# Nanobody mutations at the interface with a Bacteroidota heavy metal transporter

Target, a heavy metal transporter from Bacteroidota: MKKTIILMLISLFSGTQLFAQQKTTGKAVISTPGMHCENCKERVEAFLGRMYGVTSVKADYKKKTVTVTWLTDRTDIEQIKTAIANRGYDADDVEAEETMVKRLPPACRKQPKPSVAVDSAKAQAD

Starting nanobody, numbered sequentially along the chain: EVQLLESGGGEVQPGGSLRLSCAASGFTISSYYMSWYRQAPGKQREWVSTIERDGFTDYAESVKGRFTISRDNAKNTLYLQMSSLRAEDTAVYYCAKIEFRGGDSYRPPYSWGQGTLVTVKP

Predicted structure:
């Protein structure tokens, strides 16, 4: 009877540990149609690269995308999209903050095209 | 060769002010993103402020309204004006140049200075 009780406790403890360890990182590709040149890419990479919880950033101004990874207990995709928008770039469905668009460098002020940056970004934690 | 030389650190009372300098050589500071970082004992290095090539400035929330980043392009020198200093601002402050590289870099590397110590007495 005592041995059986010990085995049950060990099993419960092990199950609890496994349950607590899922999905510590997220990854997404974000459409940024206003990002059209090397200066835009560098600006986006610099400010996202210093954002709390962001672990990697790659901006591609030819594809107009930003690939980002983050720690899920530090930030989330909506905060990342909002940060991009607050710097004057559309980020998927989040529209650029208009006051910041006016403050962009002249080379970066092109209006984002009305993108159907679409539902295709099924951003999920790896 | 790229060199960054911080200076202007020291001891200060709470509420006091300091101005940090970073003399750069081997490159033109206005051609790069320049940043200040700091590292308190036992903590990770944290971002403080950035000045972009076109002069746009950005700040961590913890220092916004108290610190001002600037540069003198003729002297090739980056500055951090710190005011309303607090005990939690005690750290080694580093000047950093962001090294943008072509290709698939997910995080651009930095060139760092040696640091200058700021101590805010409790």
């Amino acid at each position: 009877m005592k041995k059986t009780i010990i085995l049950m406790l060990i099993s419960l403890f092990s199950g609890t540990q496994l349950f607590a360890q899922q999905k510590t990182t997220g990854k997404a590709v974000i459409s940024t149609p206003g990002m059209h040149c090397e200066n835009c890419k560098e600006r986006v990479e610099a400010f996202l690269g210093r954002m709390y919880g962001v672990t990697s950033v790659k901006a591609d101004y030819k594809k107009k995308t930003v690939t980002v990874t983050w720690l899920t207990d530090r930030t989330d995709i909506e905060q990342i999209k909002t940060a991009i928008a607050n710097r004057g770039y559309d980020a998927d469905d989040v529209e650029a903050e208009e006051t910041m668009v006016k403050r962009l460098p002249p080379a970066c002020r092109k209006q984002p095209k009305p993108s159907v940056a679409v539902d295709s970004a099924k951003a999920q934690a790896d | 060769e790229v060199q960054l030389l911080e200076s202007g650190g020291g001891e200060v009372q709470p509420g006091g002010s300091l101005r940090l300098s970073c003399a750069a050589s081997g490159f033109t500071i206005s051609s790069y993103y320049m940043s200040w970082y700091r590292q308190a004992p036992g903590k990770q290095r944290e971002w403080v402020s950035t000045i972009e090539r076109d002069g746009f400035t950005d700040y961590a929330e913890s220092v916004k309204g108290r610190f001002t980043i600037s540069r003198d392009n003729a002297k090739n020198t980056l500055y951090l004006q710190m005011s309303s200093l607090r005990a939690e601002d005690t750290a080694v402050y580093y000047c950093a140049k962001i090294e943008f590289r072509g290709g698939d870099s997910y995080r651009p590397p930095y060139s760092w200075g040696q640091g200058t110590l700021v101590t805010v007495k409790p």

All structures here are predictions, and every effect on binding is computed from them rather than measured.

## CDR3 and the CDR1 contact with the target helix

The first variant, G102K in CDR3, leaves computed binding about level. Neither the glycine nor the lysine holds a steady contact with the target, so the added charge has no evident partner. Nearby, binder F100 picks up packing against target E45, to no clear benefit. The starting design remains the current lead.

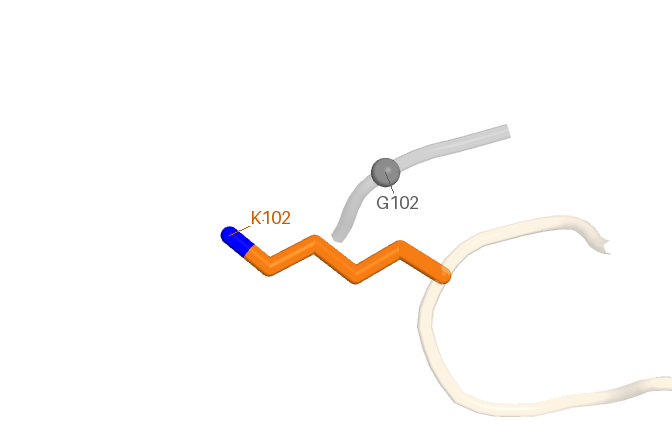
G102K, with the old binder overlaid on the new pose and no target residue near enough to draw; close-ups show the old side chain in gray, the new one in orange and target residues in blue. Dashes in these pictures mark polar contacts in a single prediction; the text follows the consensus of the predictions, so the two can differ.

With Y33K in CDR1, computed binding drops sharply. The tyrosine lies against R43 and A46 on a target helix and hydrogen-bonds to the R43 backbone, whereas the lysine variant cannot be placed on the target with confidence. A likely reason is that lysine gives up the flat ring surface while bringing a positive charge close to target R43.

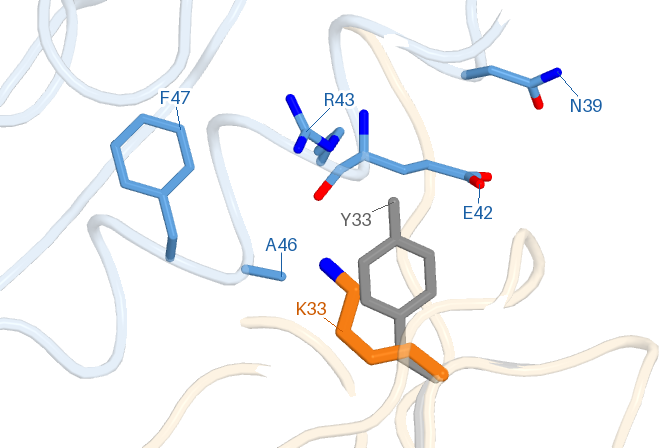
Y33K, overlaid on the earlier design's pose, with target N39, E42, R43, A46 and F47.

Y33F+G102K raises computed binding. Phenylalanine cannot make the tyrosine's hydrogen bond, but it keeps the packing on target R43 and A46 and extends it to E42. Binder F100 also gains contact with target E45, and binder Y106 with target A46. K102 still has no steady partner and changes little on its own, so Y33F probably accounts for the gain. The site appears to need the ring and to do better without the hydroxyl. This variant becomes the current lead, and both mutations carry forward.

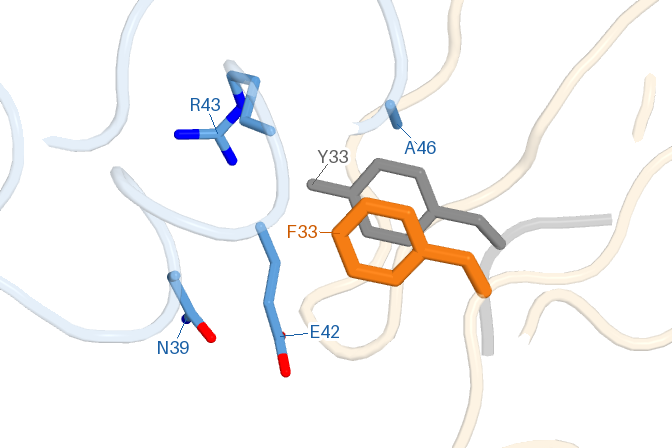
Y33F beside target N39, E42, R43 and A46.

## CDR2 at the target arginines, and the middle of CDR3

Computed binding falls steeply for D54E+D58Y+S105R. In the current lead, binder D54 forms a salt bridge with target R43, binder D58 pairs with target R50 and R87, and binder S105 only grazes target E45, V57 and K58. The variant has no reliably predicted pose. Tyrosine removes a charge that suits two arginines, glutamate lengthens the reach of another, and the new arginine may be repelled by target K58. Any of these could contribute, and their effects cannot be separated.

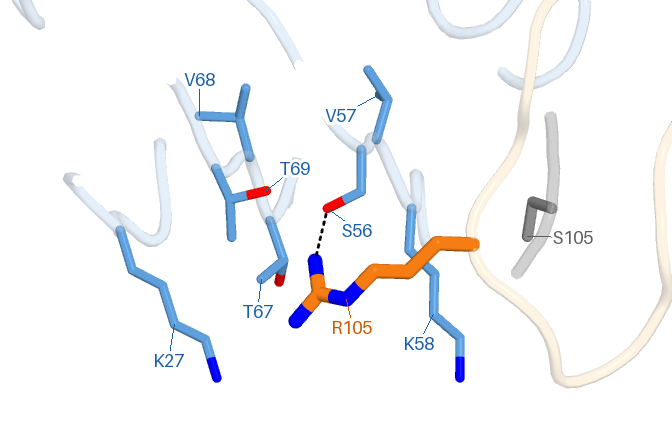
S105R with surrounding target residues, including S56, V57, K58 and T67.

F56L+D58L+Y106W also sends computed binding far down, leaving the placement of the nanobody uncertain. Before the change, binder F56 rests on target R43 and P105, and binder Y106 on target E45, A46 and G49. The mutations shrink the first side chain, enlarge the second and remove the acid that pairs with target R50 and R87. Loss of binder D58 is common to this variant and the previous one, which makes it a reasonable suspect, though neither tests it alone.

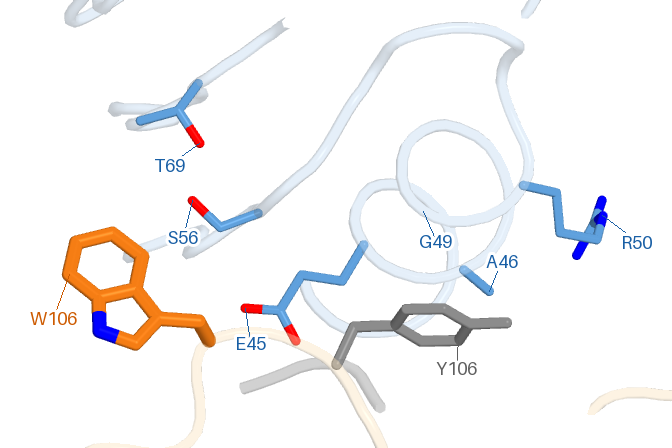
Y106W, superposed on the earlier design's pose, with target residues including E45, A46, G49 and R50.

For F56Y+S105N, computed binding goes down. Tyrosine sits against target R43 and P105 just as phenylalanine does, and asparagine makes the same marginal contact as serine with target E45, V57 and K58. The contacts do not explain the decline, and neither mutation is kept.

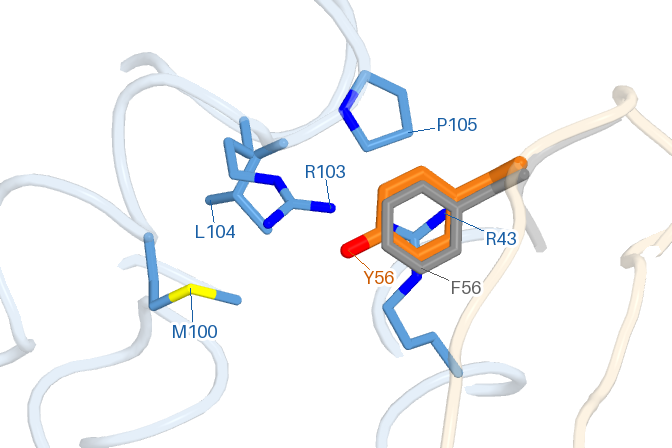
F56Y among target R43, M100, R103, L104 and P105.

The single mutation E52D lowers computed binding. Binder E52 both packs against target R43 and forms a salt bridge with it. Aspartate, one methylene shorter, keeps the salt bridge but loses the packing. This suggests that the length of the side chain matters here along with its charge, and the current lead retains its glutamate.

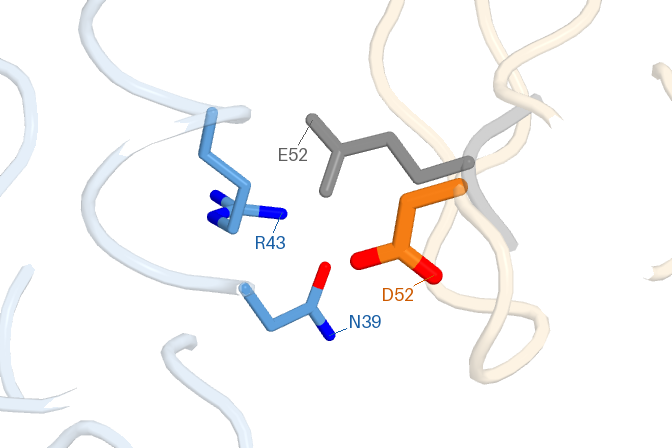
E52D next to target N39 and R43.

With F56L+D104S+S105P, computed binding goes up. Binder L56 stays against target R43 but lacks the ring's contact with target P105. Both CDR3 positions remain peripheral: residue 104 trades a faint contact with target V57 for one with K58, and the new proline skims target S56, V57 and K58.

The clearer changes lie elsewhere. Binder F33 now reaches target N39, and binder Y106 gains packing and a backbone-to-backbone hydrogen bond with V57 on a target strand. Proline restricts backbone rotation and may hold CDR3 in a shape suited to that pairing, although this variant cannot assign the credit. All three mutations pass into the current lead.

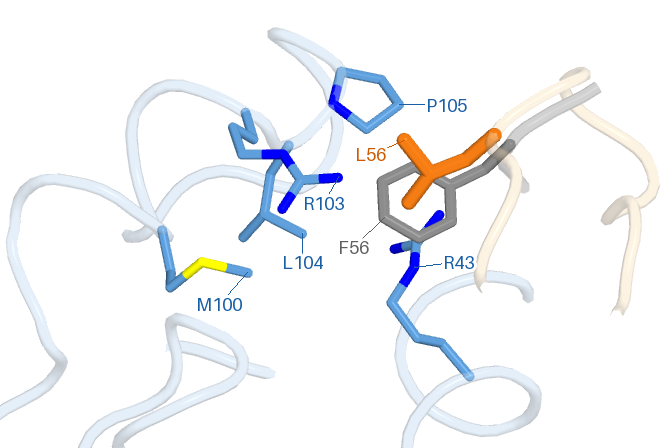
F56L with target R43, M100, R103, L104 and P105.

## The region around target K58

S104D, which restores the original aspartate, increases computed binding. Like the serine, it makes only glancing contact with target K58, but its neighbors engage more closely. Binder R101 gains a backbone hydrogen bond to target K58, and binder P105 settles against target K58 and T67. In exchange, binder L56 loses its packing on target R43, and binder Y106 on target A46 and G49. Attraction between the acid and the lysine may draw the loop toward the strand even without a steady salt bridge. This variant becomes the current lead, with L56 and P105 retained.

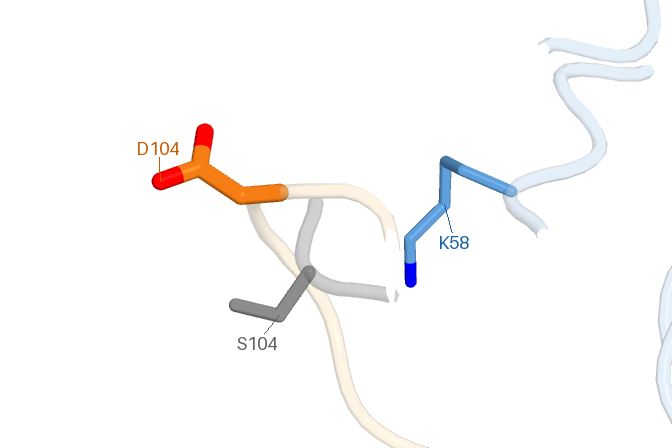
S104D near target K58.

L56Y+P105L brings a large drop in computed binding. Binder residue 56 switches its packing from target P105 to R43. In CDR3, the proline's packing on target V57, K58 and T67 gives way to a leucine that merely brushes S56 and V57. Binder F33, E52 and D54 each lose a contact with target N39 as well. Leucine is hydrophobic too, so the proline's compact, rigid shape may be what is missing, but the tyrosine could share the blame.

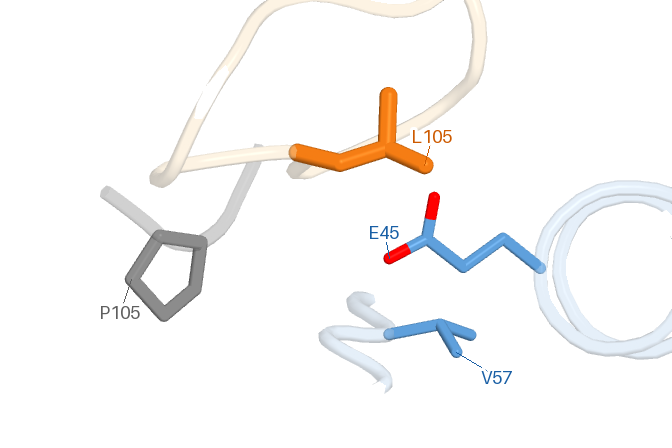
P105L, with the old binder overlaid on the new pose, alongside target E45 and V57.

Computed binding declines with R101L+D104G. The backbone hydrogen bond from binder R101 to target K58 disappears, and the leucine only just reaches target K41. Glycine stays marginally in touch with target K58. Binder P105 loses its packing on target K58 and T67, while binder Y106 gives up a hydrogen bond to target E45 and returns to A46 and G49. Binder L56 regains target R43. This largely undoes the rearrangement seen with S104D, which fits a role for the aspartate in positioning the loop, though R101L may also contribute. The current lead is unchanged.

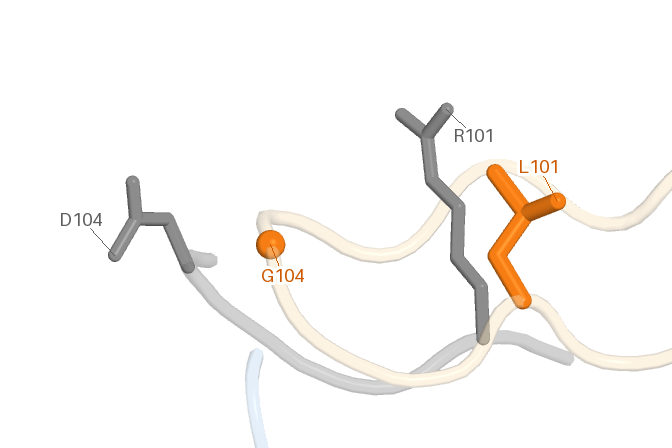
R101L+D104G, with no target residue close enough to be drawn.

## Contacts along the target helix and strand

D54E+R107Y cuts computed binding heavily. Glutamate keeps the aspartate's hydrogen bond and packing with target N39 and adds contact with target P105, but the salt bridge to target R43 is gone. Binder R107 hydrogen-bonds to the backbone of target G49 and V54, whereas tyrosine scarcely meets G49 and T55. An arginine offers several donors to backbone carbonyls, an arrangement that one hydroxyl is unlikely to replace. Binder R53 gains a hydrogen bond to target N39, but binder F33 and E52 lose their contacts there, and binder R101 loses its bond to target K58. Either mutation could be costly.

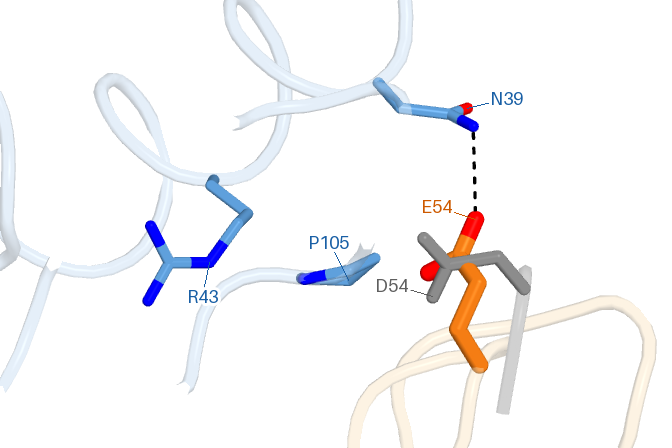
D54E with target N39, R43 and P105.

When E52D is made again, now in the current lead, computed binding goes far down. Here the glutamate hydrogen-bonds to target N39 in addition to its packing and salt bridge with R43, and aspartate preserves only the salt bridge. Binder F33 and D54 lose packing on target N39, and binder F100 on target E45. New contacts from binder R53, D54 and L56 do not make up for this. In both backgrounds, the shorter acid seems unable to reach everything that glutamate does.

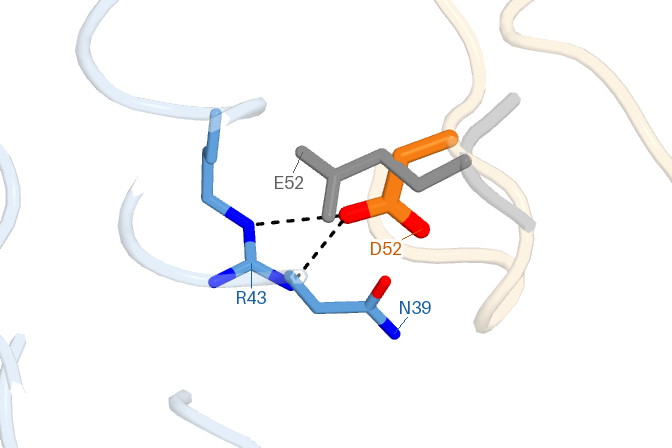
E52D shown against target N39 and R43.

For R101K+P105R+Y106V, computed binding is much lower. Lysine makes no steady contact, so the backbone hydrogen bond to target K58 is lost. Of the proline's three target partners, arginine keeps only K58, a residue of like charge. Valine lightly touches target S56 and V57, without the tyrosine's hydrogen bond to E45, backbone pairing with V57 or packing on K58. Several contacts with target N39 also go, although binder R53 gains one. The combined change probably loosens CDR3 from the strand, but the share of each mutation is unknown.

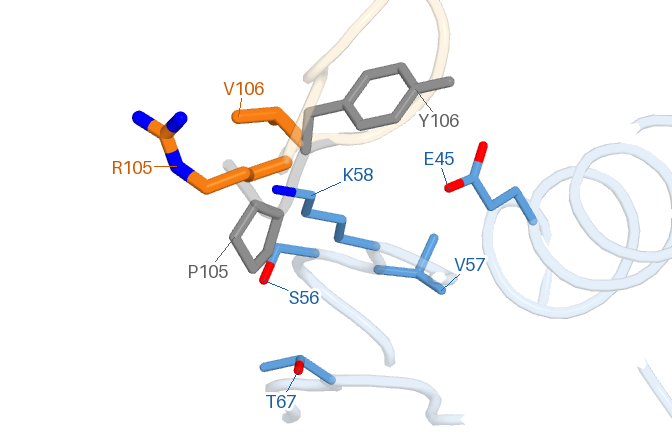
P105R+Y106V with target E45, S56, V57, K58 and T67.

F33K makes computed binding plunge. The phenylalanine spans target N39, E42, R43 and A46, and with lysine in its place the prediction yields no dependable pose. As with Y33K, a flexible, charged chain appears to be a poor substitute for a ring on this helix face, even with target E42 nearby.

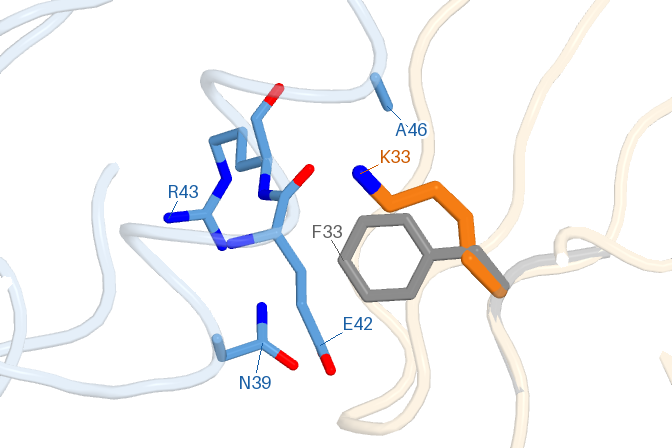
F33K, placed on the earlier design's pose, with target N39, E42, R43 and A46.

## The interface as a whole

The best design overall is the one reached with S104D, and it differs from the start by Y33F+F56L+G102K+S105P. Its computed binding is far above that of the starting nanobody, and its interface is predicted with confidence.

Final sequence: EVQLLESGGGEVQPGGSLRLSCAASGFTISSYFMSWYRQAPGKQREWVSTIERDGLTDYAESVKGRFTISRDNAKNTLYLQMSSLRAEDTAVYYCAKIEFRKGDPYRPPYSWGQGTLVTVKP

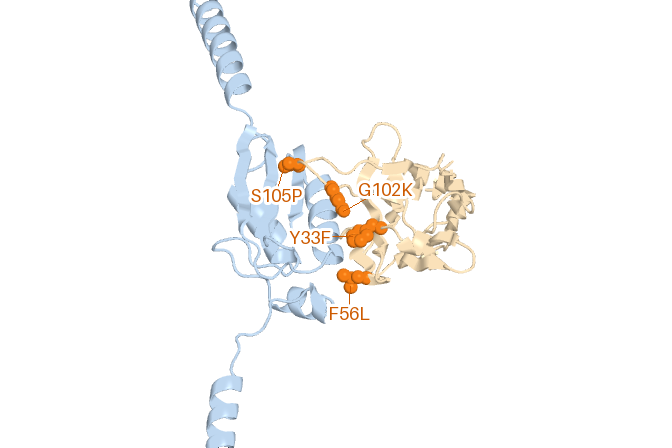
The final complex, with the target in pale blue, the binder in pale orange and the side chains that differ from the start as orange spheres.

On the target helix, the predictions favor an aromatic ring at binder position 33, with phenylalanine ahead of tyrosine. Binder F100 covers target E42, E45 and A46, binder P108 adds to the packing on E45, and framework W47 lies on target R50, though none of these three is varied.

Opposite the target arginines, they favor an acidic CDR2: glutamate at 52 and aspartate at 54 for target R43 and N39, and aspartate at 58 for target R50 and R87. Only E52 is tested alone. Binder R53 supplies the complementary charge for target E42, and leucine is accommodated at binder position 56.

Along the target strand, they favor a CDR3 with aspartate at 104, proline at 105 and tyrosine at 106, supported by the hydrogen bonds of binder R101 and R107. Apart from D104, this evidence comes from combined mutations. Binder position 102 accepts either glycine or lysine.

The predictions argue most directly against lysine at binder position 33 and aspartate at 52. They also disfavor the combinations that remove binder D58, lengthen D54, put tyrosine at 56 or replace the binder's P105, Y106 or R107.